Shaping a minibinder against a TetR family regulator

The binder covered a mostly helical surface of a TetR family transcriptional regulator from Streptosporangiaceae. Two stretches of helix, one from each end of the target chain, and some neighbouring loops presented a mixture of nonpolar, polar and charged side chains.

Target sequence: MVEDHDPLAWLGALLMTAYEVLGKLMGRLPVPISLPIPEGPDGPDAVEAITRARAALRDQPMDDITRSMIDRMCLEWLTVLDLGAMVRLAGAEEWRLEAMSYGINRCFALAEVVGPRLEE

Starting minibinder, 94 residues: MEYFSFSSILKILKKIRDELKEFLDVYEELRDSGSDDKEIIKIAIDAAKEFVELSEKVFKSGDEDEAFRLFLRALRSAVSIFSSSGPRFLFRRR

Predicted structure:
């Protein structure tokens, strides 16, 4: 049975999954970076958390290619978040939803490459 | 899979798998009925079948790193179903 689905809710769930995947990778860095889960009024802001993680990422003792891939994941994540905000403010234009899906896809594709490199 | 955040990710995977199994039943009926968007429907069905297959491999894997890689491939399949080249009717219902 096909149920009524909200595409923004679906993409939001996938975006939070990408955030959790990014957090798992950050925990496997040579100097682990904590990426706290944003929740509640007292919870950390995800944008602030990723911004701090990017700053810490620059100092990691690792190869430039892997570091750059993780930084790209952070940027893609932030970009998708902004697109989602625009969907709420300006409406669910199809190209915005498509752009969100491509950005999330790139986050997961990068994770597939980065994961093995962190285990070497 | 010992981390709290990873168990949350697996929960999401199970939910998507269950929704896609329902989708497959509907889509295969639409395909058999001769839909105008036959090629797009075929692409979506192939992606959904891939997701289901990958999700089953994740659940059966005894190697945490292998399970994680399969999980990421499964998520990419889920995203490709949503893309503009996939079936739009699933996401138009809201």
């Amino acid at each position: 049975m096909v149920e009524d689905h909200d595409p923004l809710a679906w993409l939001g769930a996938l975006l939070m999954t990408a955030y959790e995947v990014l957090g798992k990778l950050m925990g496997r860095l040579p100097v682990p970076i904590s990426l706290p889960i944003p929740e509640g009024p007292d919870g950390p802001d995800a944008v602030e958390a990723i911004t701090r993680a990017r700053a810490a990422l620059r100092d990691q003792p690792m190869d430039d290619i892997t570091r750059s891939m993780i930084d790209r994941m952070c940027l893609e994540w932030l970009t998708v978040l902004d697109l989602g905000a625009m969907v709420r403010l300006a409406g669910a234009e199809e190209w915005r939803l498509e752009a969100m899906s491509y950005g999330i896809n790139r986050c997961f594709a990068l994770a597939e490459v980065v994961g093995p490199r962190l285990e070497e | 899979m010992e981390y709290f955040s990873f168990s949350s990710i697996l929960k999401i995977l199970k939910k998507i798998r269950d929704e896609l199994k329902e989708f497959l039943d509907v889509y295969e009926e639409l395909r058999d009925s001769g839909s105008d968007d036959k090629e797009i429907i075929k692409i979506a069905i192939d992606a959904a079948k891939e997701f289901v297959e990958l999700s089953e491999k994740v659940f059966k894997s005894g190697d945490e790193d292998e399970a994680f890689r399969l999980f990421l491939r499964a998520l990419r399949s889920a995203v490709s179903i949503f893309s503009s080249s996939g079936p739009r009717f699933l996401f138009r219902r809201r």

Nothing was measured at the bench: all structures and outcomes here were computed predictions. Each trial added mutations to the best binder so far, called the reference, and was compared with it. The first reference was the starting design, which could not be placed on the target with confidence.

1. S83Q improved the modelled interface and was kept. Gln83, in binder helix 3, hydrogen bonded to the backbone of target Ser101 and rested against target Tyr102. Glutamine's longer reach may have supplied an anchor, although the uncertain starting pose left no serine contacts to compare.

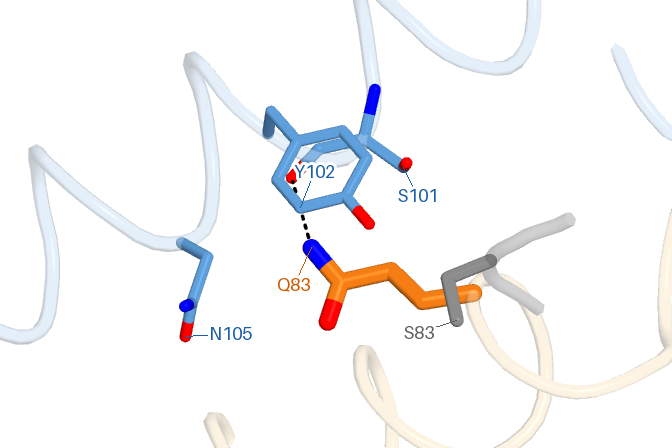
S83Q beside target Ser101, Tyr102 and Asn105, with the old side chain in gray, the new one in orange and target residues in blue. In every panel, a dashed line is a polar contact in that particular model; the text follows the consensus of the predictions, so the two can differ.

2. With R94Q, the modelled interface stayed about the same, and the mutation was dropped. The binder's last residue had leaned on target His5, whereas glutamine only grazed His5 and Asp6. This contact between flexible chain ends seemed to count for little.

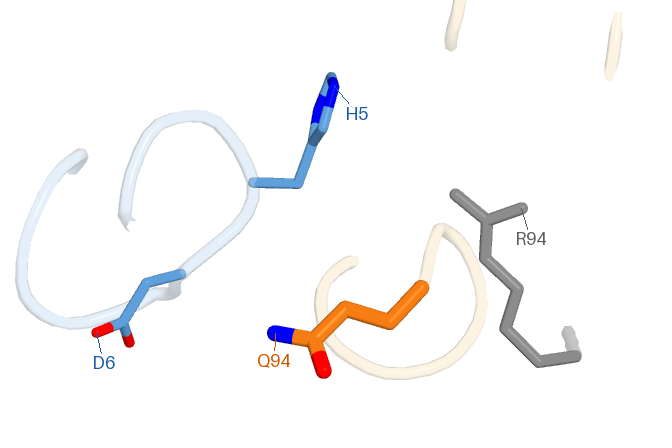
R94Q near target His5 and Asp6, with the old binder laid onto the new pose.

3. L75M and R76I together improved the modelled interface, and both entered the reference. In binder helix 3, Met75 retained leucine's contacts with target Thr17 and Phe108. Ile76 stayed against target Phe108 and Ala109 but gave up arginine's hydrogen bond to Asn105 and salt bridge to Glu112. Binder Arg73 took over that bridge, while binder Val79 lost touch with target Leu14. Nonpolar side chains plausibly suited the Phe108 patch, but neither mutation could be credited alone.

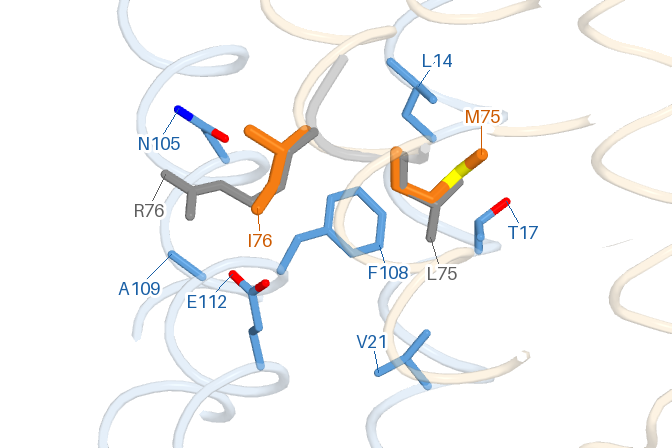
R76I and L75M among target Leu14, Thr17, Val21, Asn105, Phe108, Ala109 and Glu112.

4. S8R was carried forward after the modelled interface improved. Serine at this site in binder helix 1 had made no lasting target contact, but arginine formed a salt bridge with target Glu20. Binder Tyr3 also gained a hydrogen bond to the backbone of target Leu35. A long, positive side chain probably helped by reaching a carboxylate that serine could not.

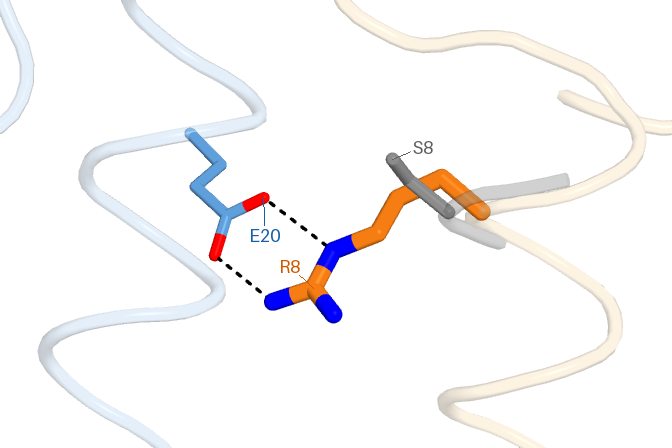
S8R with target Glu20.

5. F4H and I16F gave an improved modelled interface, and the pair was retained. In the binder's opening loop, Phe4 had lain against target Glu20, Val21 and Lys24; histidine met Gly23, Lys24 and Ile37. In helix 1, Ile16 had only brushed target Trp10, while phenylalanine covered Trp10, Ala13 and Leu14. Binder Ile12, Leu20 and Val79 gained contacts with target Glu20, Trp10 and Leu14, respectively. Binder Tyr3 lost its hydrogen bond and its contact with target Gly23, and binder Arg73 stopped pressing against target Glu112. Fuller coverage of the nonpolar Trp10 patch was a plausible explanation, though the two mutations were never separated.

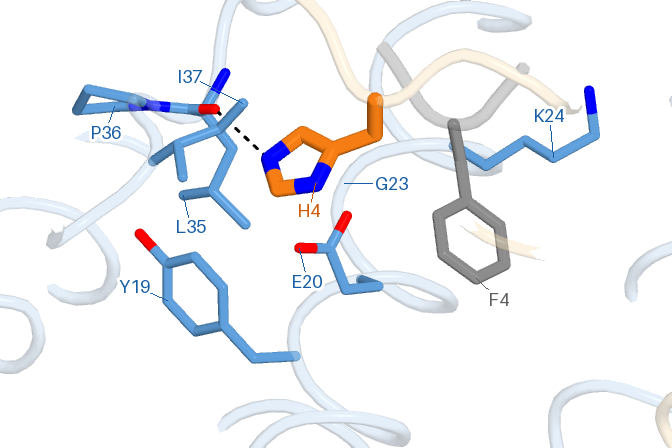
F4H among target Tyr19, Glu20, Gly23, Lys24, Leu35, Pro36 and Ile37, with the old binder laid onto the new pose.

6. F82V with R93V left the modelled interface essentially unchanged, so the reference stood. Phe82, in binder helix 3, had spanned target Pro7, Trp10, Leu11, Leu97 and Ser101; valine reached only Leu11 and Ser101. Position 93 in helix 4 had no persistent contact either way, and binder Pro87 picked up target Glu98. The contacts did not explain why losing so much coverage cost so little.

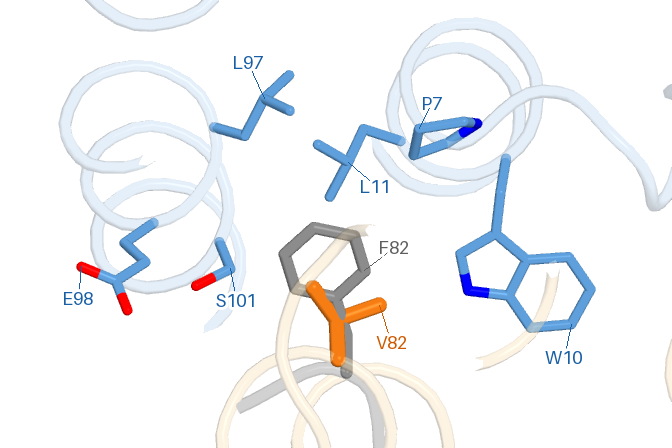
F82V with target Pro7, Trp10, Leu11, Leu97, Glu98 and Ser101.

7. A78D made the modelled interface deteriorate sharply and was discarded. Ala78, in binder helix 3, had lightly touched target Trp10 and Leu14, and with aspartate the binder could no longer be positioned reliably. A larger, charged group probably could not shed its water and fit beside those nonpolar residues. Alanine's faint contacts had been a poor guide to how sensitive the site was.

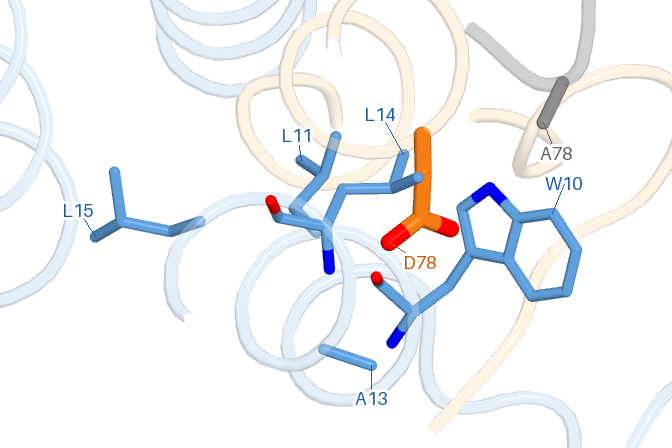
A78D near target Trp10, Leu11, Ala13, Leu14 and Leu15, with the variant laid onto the earlier design's pose.

8. F71H and V79S caused a large deterioration of the modelled interface, and neither was kept. Both lay in binder helix 3. Phe71 had sat against target Thr17, whereas histidine merely skimmed Thr17 and Val21. Val79 had contacted target Leu14, Ser101, Asn105 and Phe108; serine held only Asn105, now with a hydrogen bond. The backbone of binder Ile76 also bonded to that asparagine, and binder Phe82 lost target Leu97. The new hydrogen bonds apparently could not make up for lost nonpolar packing, although each mutation's share was unknown.

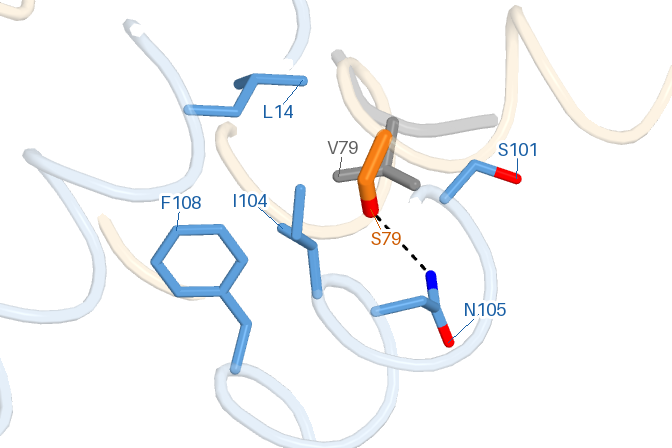
V79S with target Leu14, Ser101, Ile104, Asn105 and Phe108.

9. I9L plus L20A improved the modelled interface, making this the new reference. In binder helix 1, position 9 switched its contact from target Lys24 to Glu20, and the short Ala20 gave up leucine's contact with target Trp10. Binder Tyr3 gained target Pro36 and Ile37. The helix and its preceding loop may have settled more comfortably, but the contacts offered no clear cause for this joint result.

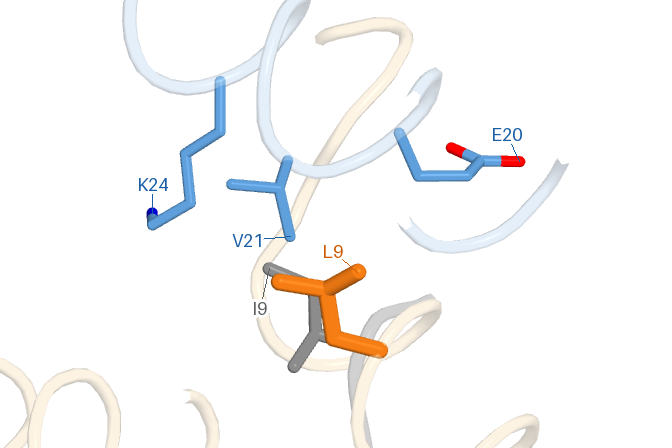
I9L beside target Glu20, Val21 and Lys24.

10. Under E19K and F82R, the modelled interface deteriorated severely, and the pair was rejected. Glu19 in binder helix 1 had rested on target Val2 and Trp10, and Phe82 on target Trp10, Leu11, Leu97 and Ser101. The variant had no dependable pose. Since valine had been tolerated at 82, placing a charge in that largely nonpolar patch was a likelier problem than losing the ring. The charge reversal at 19 could also have contributed.

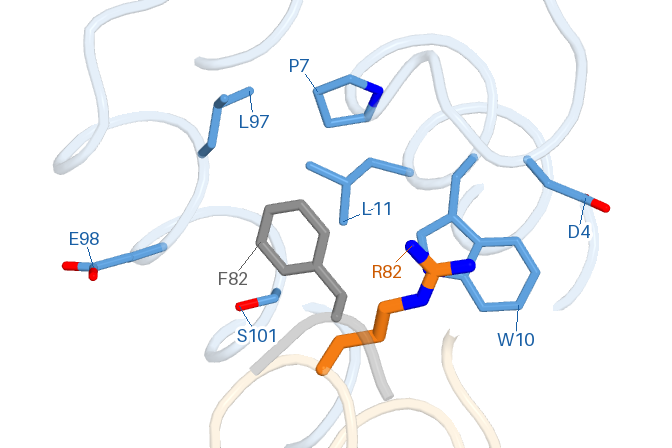
F82R with target Asp4, Pro7, Trp10, Leu11, Leu97, Glu98 and Ser101.

11. D65N made no appreciable difference to the modelled interface and was not adopted. Asp65, early in binder helix 3, had formed a salt bridge with target Arg28 while lying against the like-charged Glu119. Asparagine hydrogen bonded to Arg28 and still touched Glu119. Removing the charge may have cancelled an attraction and a repulsion together.

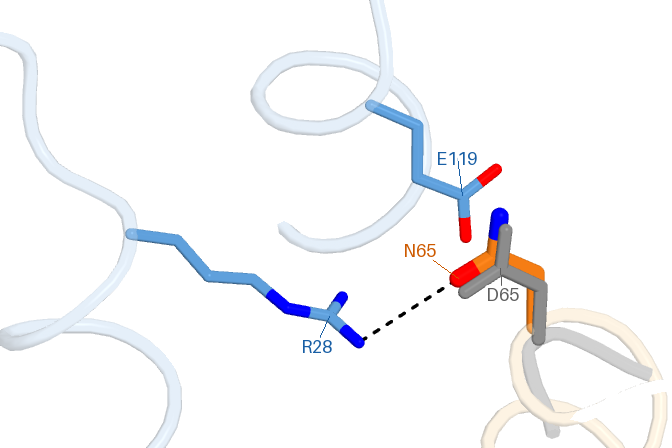
D65N with target Arg28 and Glu119.

12. The modelled interface held steady with F89L, which was set aside. Neither side chain at this site in binder helix 4 engaged the target consistently, which probably explained the indifference. Target Trp10 lost its contact with binder Phe82 but gained a hydrogen bond to the backbone of binder Ala78.

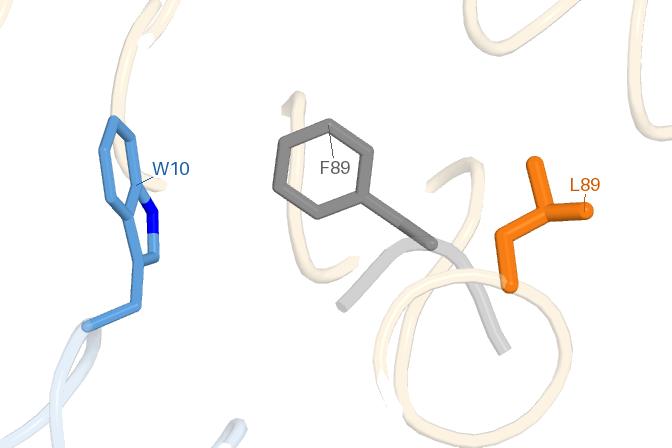
F89L near target Trp10.

13. R93Q neither improved nor worsened the modelled interface noticeably, and arginine stayed. It had no regular partner on the target, and glutamine just brushed target His5. Along with the earlier valine, this suggested that the end of binder helix 4 contributed little.

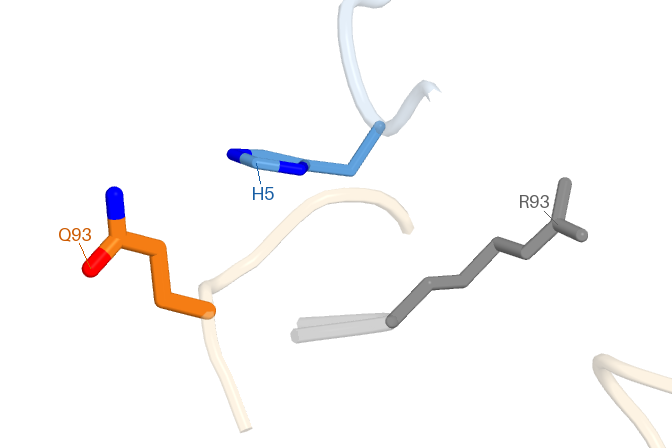
R93Q near target His5, with the old binder laid onto the new pose.

14. E2D with G86L left the modelled interface much as it was, so neither went forward. Binder loop position 2 remained clear of the target. Leu86, in the loop after helix 3, reached target Leu97 and Glu98, where glycine had made no stable contact. Binder Phe82 gained target Pro7, and binder Leu90 gained target Glu94. However, binder Phe16 and Glu19 both lost target Trp10, and binder Pro87 lost target Glu94. Gains at the edge may have been offset by losses around the tryptophan.

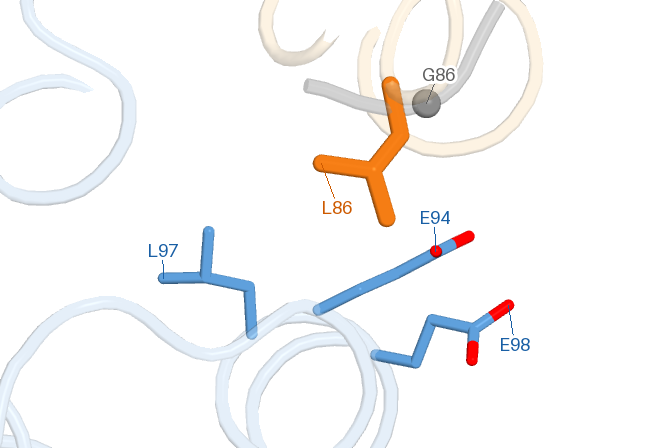
G86L with target Glu94, Leu97 and Glu98.

15. F6M and F23A, both in binder helix 1, had little effect on the modelled interface and were dropped. Methionine loosened the contact that Phe6 had made with target Lys24, while position 23 had no sustained target contact before or after. Neither ring appeared essential to the interface.

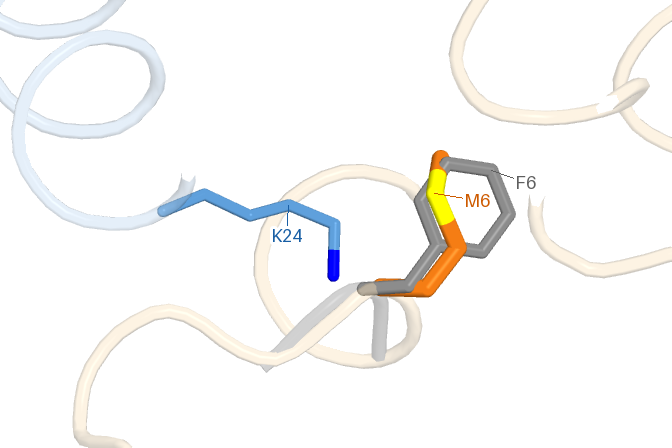
F6M beside target Lys24.

16. After Y3I, the modelled interface was comparable, and the reference kept its tyrosine. That binder loop residue had lain across target Ser34, Pro36 and Ile37, while isoleucine touched only Ile37. Broad coverage of this target loop seemed optional.

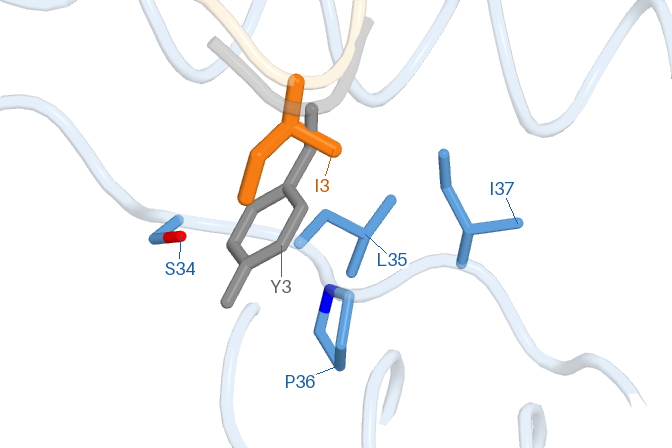
Y3I with target Ser34, Leu35, Pro36 and Ile37.

17. I76K brought no real change in the modelled interface and was not taken up. Ile76 had contacted target Phe108. Lysine kept that contact, added Ala109 and Glu112, and formed a salt bridge with Glu112, while binder Val79 gained target Asn105. Arginine, isoleucine and lysine had all touched Phe108, so an aliphatic stretch may have been sufficient here, with the bridge adding little overall.

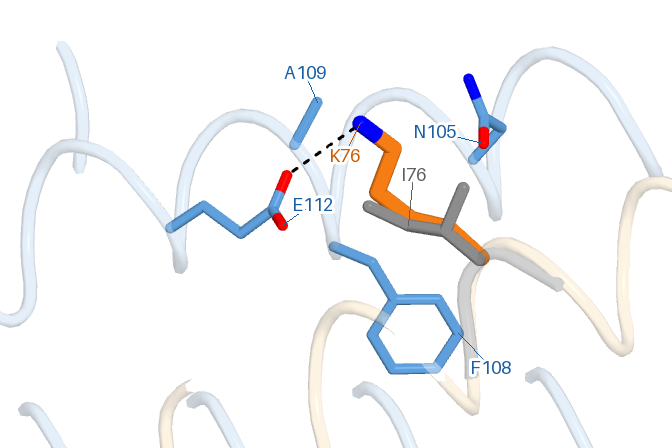
I76K with target Asn105, Phe108, Ala109 and Glu112.

The best design overall came from trial 9 and carried F4H, S8R, I9L, I16F, L20A, L75M, R76I and S83Q. Its modelled interface was confidently predicted and greatly improved over the start.

Final sequence: MEYHSFSRLLKILKKFRDEAKEFLDVYEELRDSGSDDKEIIKIAIDAAKEFVELSEKVFKSGDEDEAFRLFLRAMISAVSIFQSSGPRFLFRRR

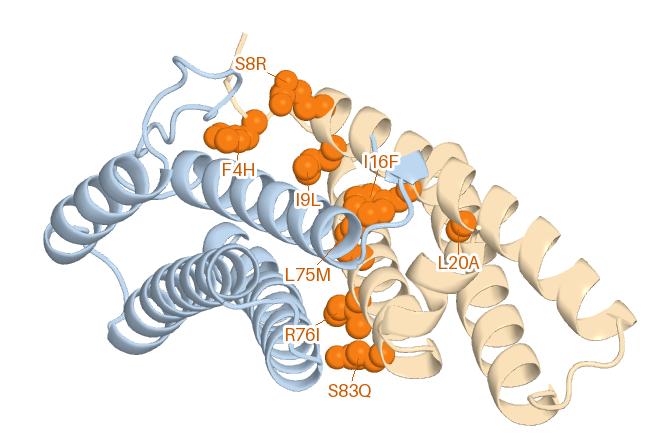
The whole final complex, with the target in pale blue, the binder in pale orange and side chains that differ from the start as orange spheres.

On this target, the predictions favored a nonpolar centre supplied by binder helices 1 and 3. Binder Phe16 covered target Trp10, Ala13 and Leu14, while binder Phe71, Met75, Val79 and Phe82 lined the surface formed by target Trp10, Leu11, Leu14, Thr17, Leu97 and Phe108. Binder Phe68 and Leu72, never varied, extended that strip over target Val21. A small, uncharged residue appeared to suit binder position 78, and either nonpolar side chain tried served at 82.

Around that centre, the predictions favored polar side chains long enough to find partners: binder Gln83 at target Ser101, and binder Arg8 at target Glu20 and Glu39. Binder His4, introduced alongside Phe16, ended up hydrogen bonded to target Glu20 and the backbone of Leu35. Binder positions 3, 65, 76, 89, 93 and 94 tolerated substitution. The changes to avoid, by these predictions, were aspartate at 78, the polar pair at 71 and 79, and the positive pair at 19 and 82, each of which put polarity or charge into the nonpolar centre.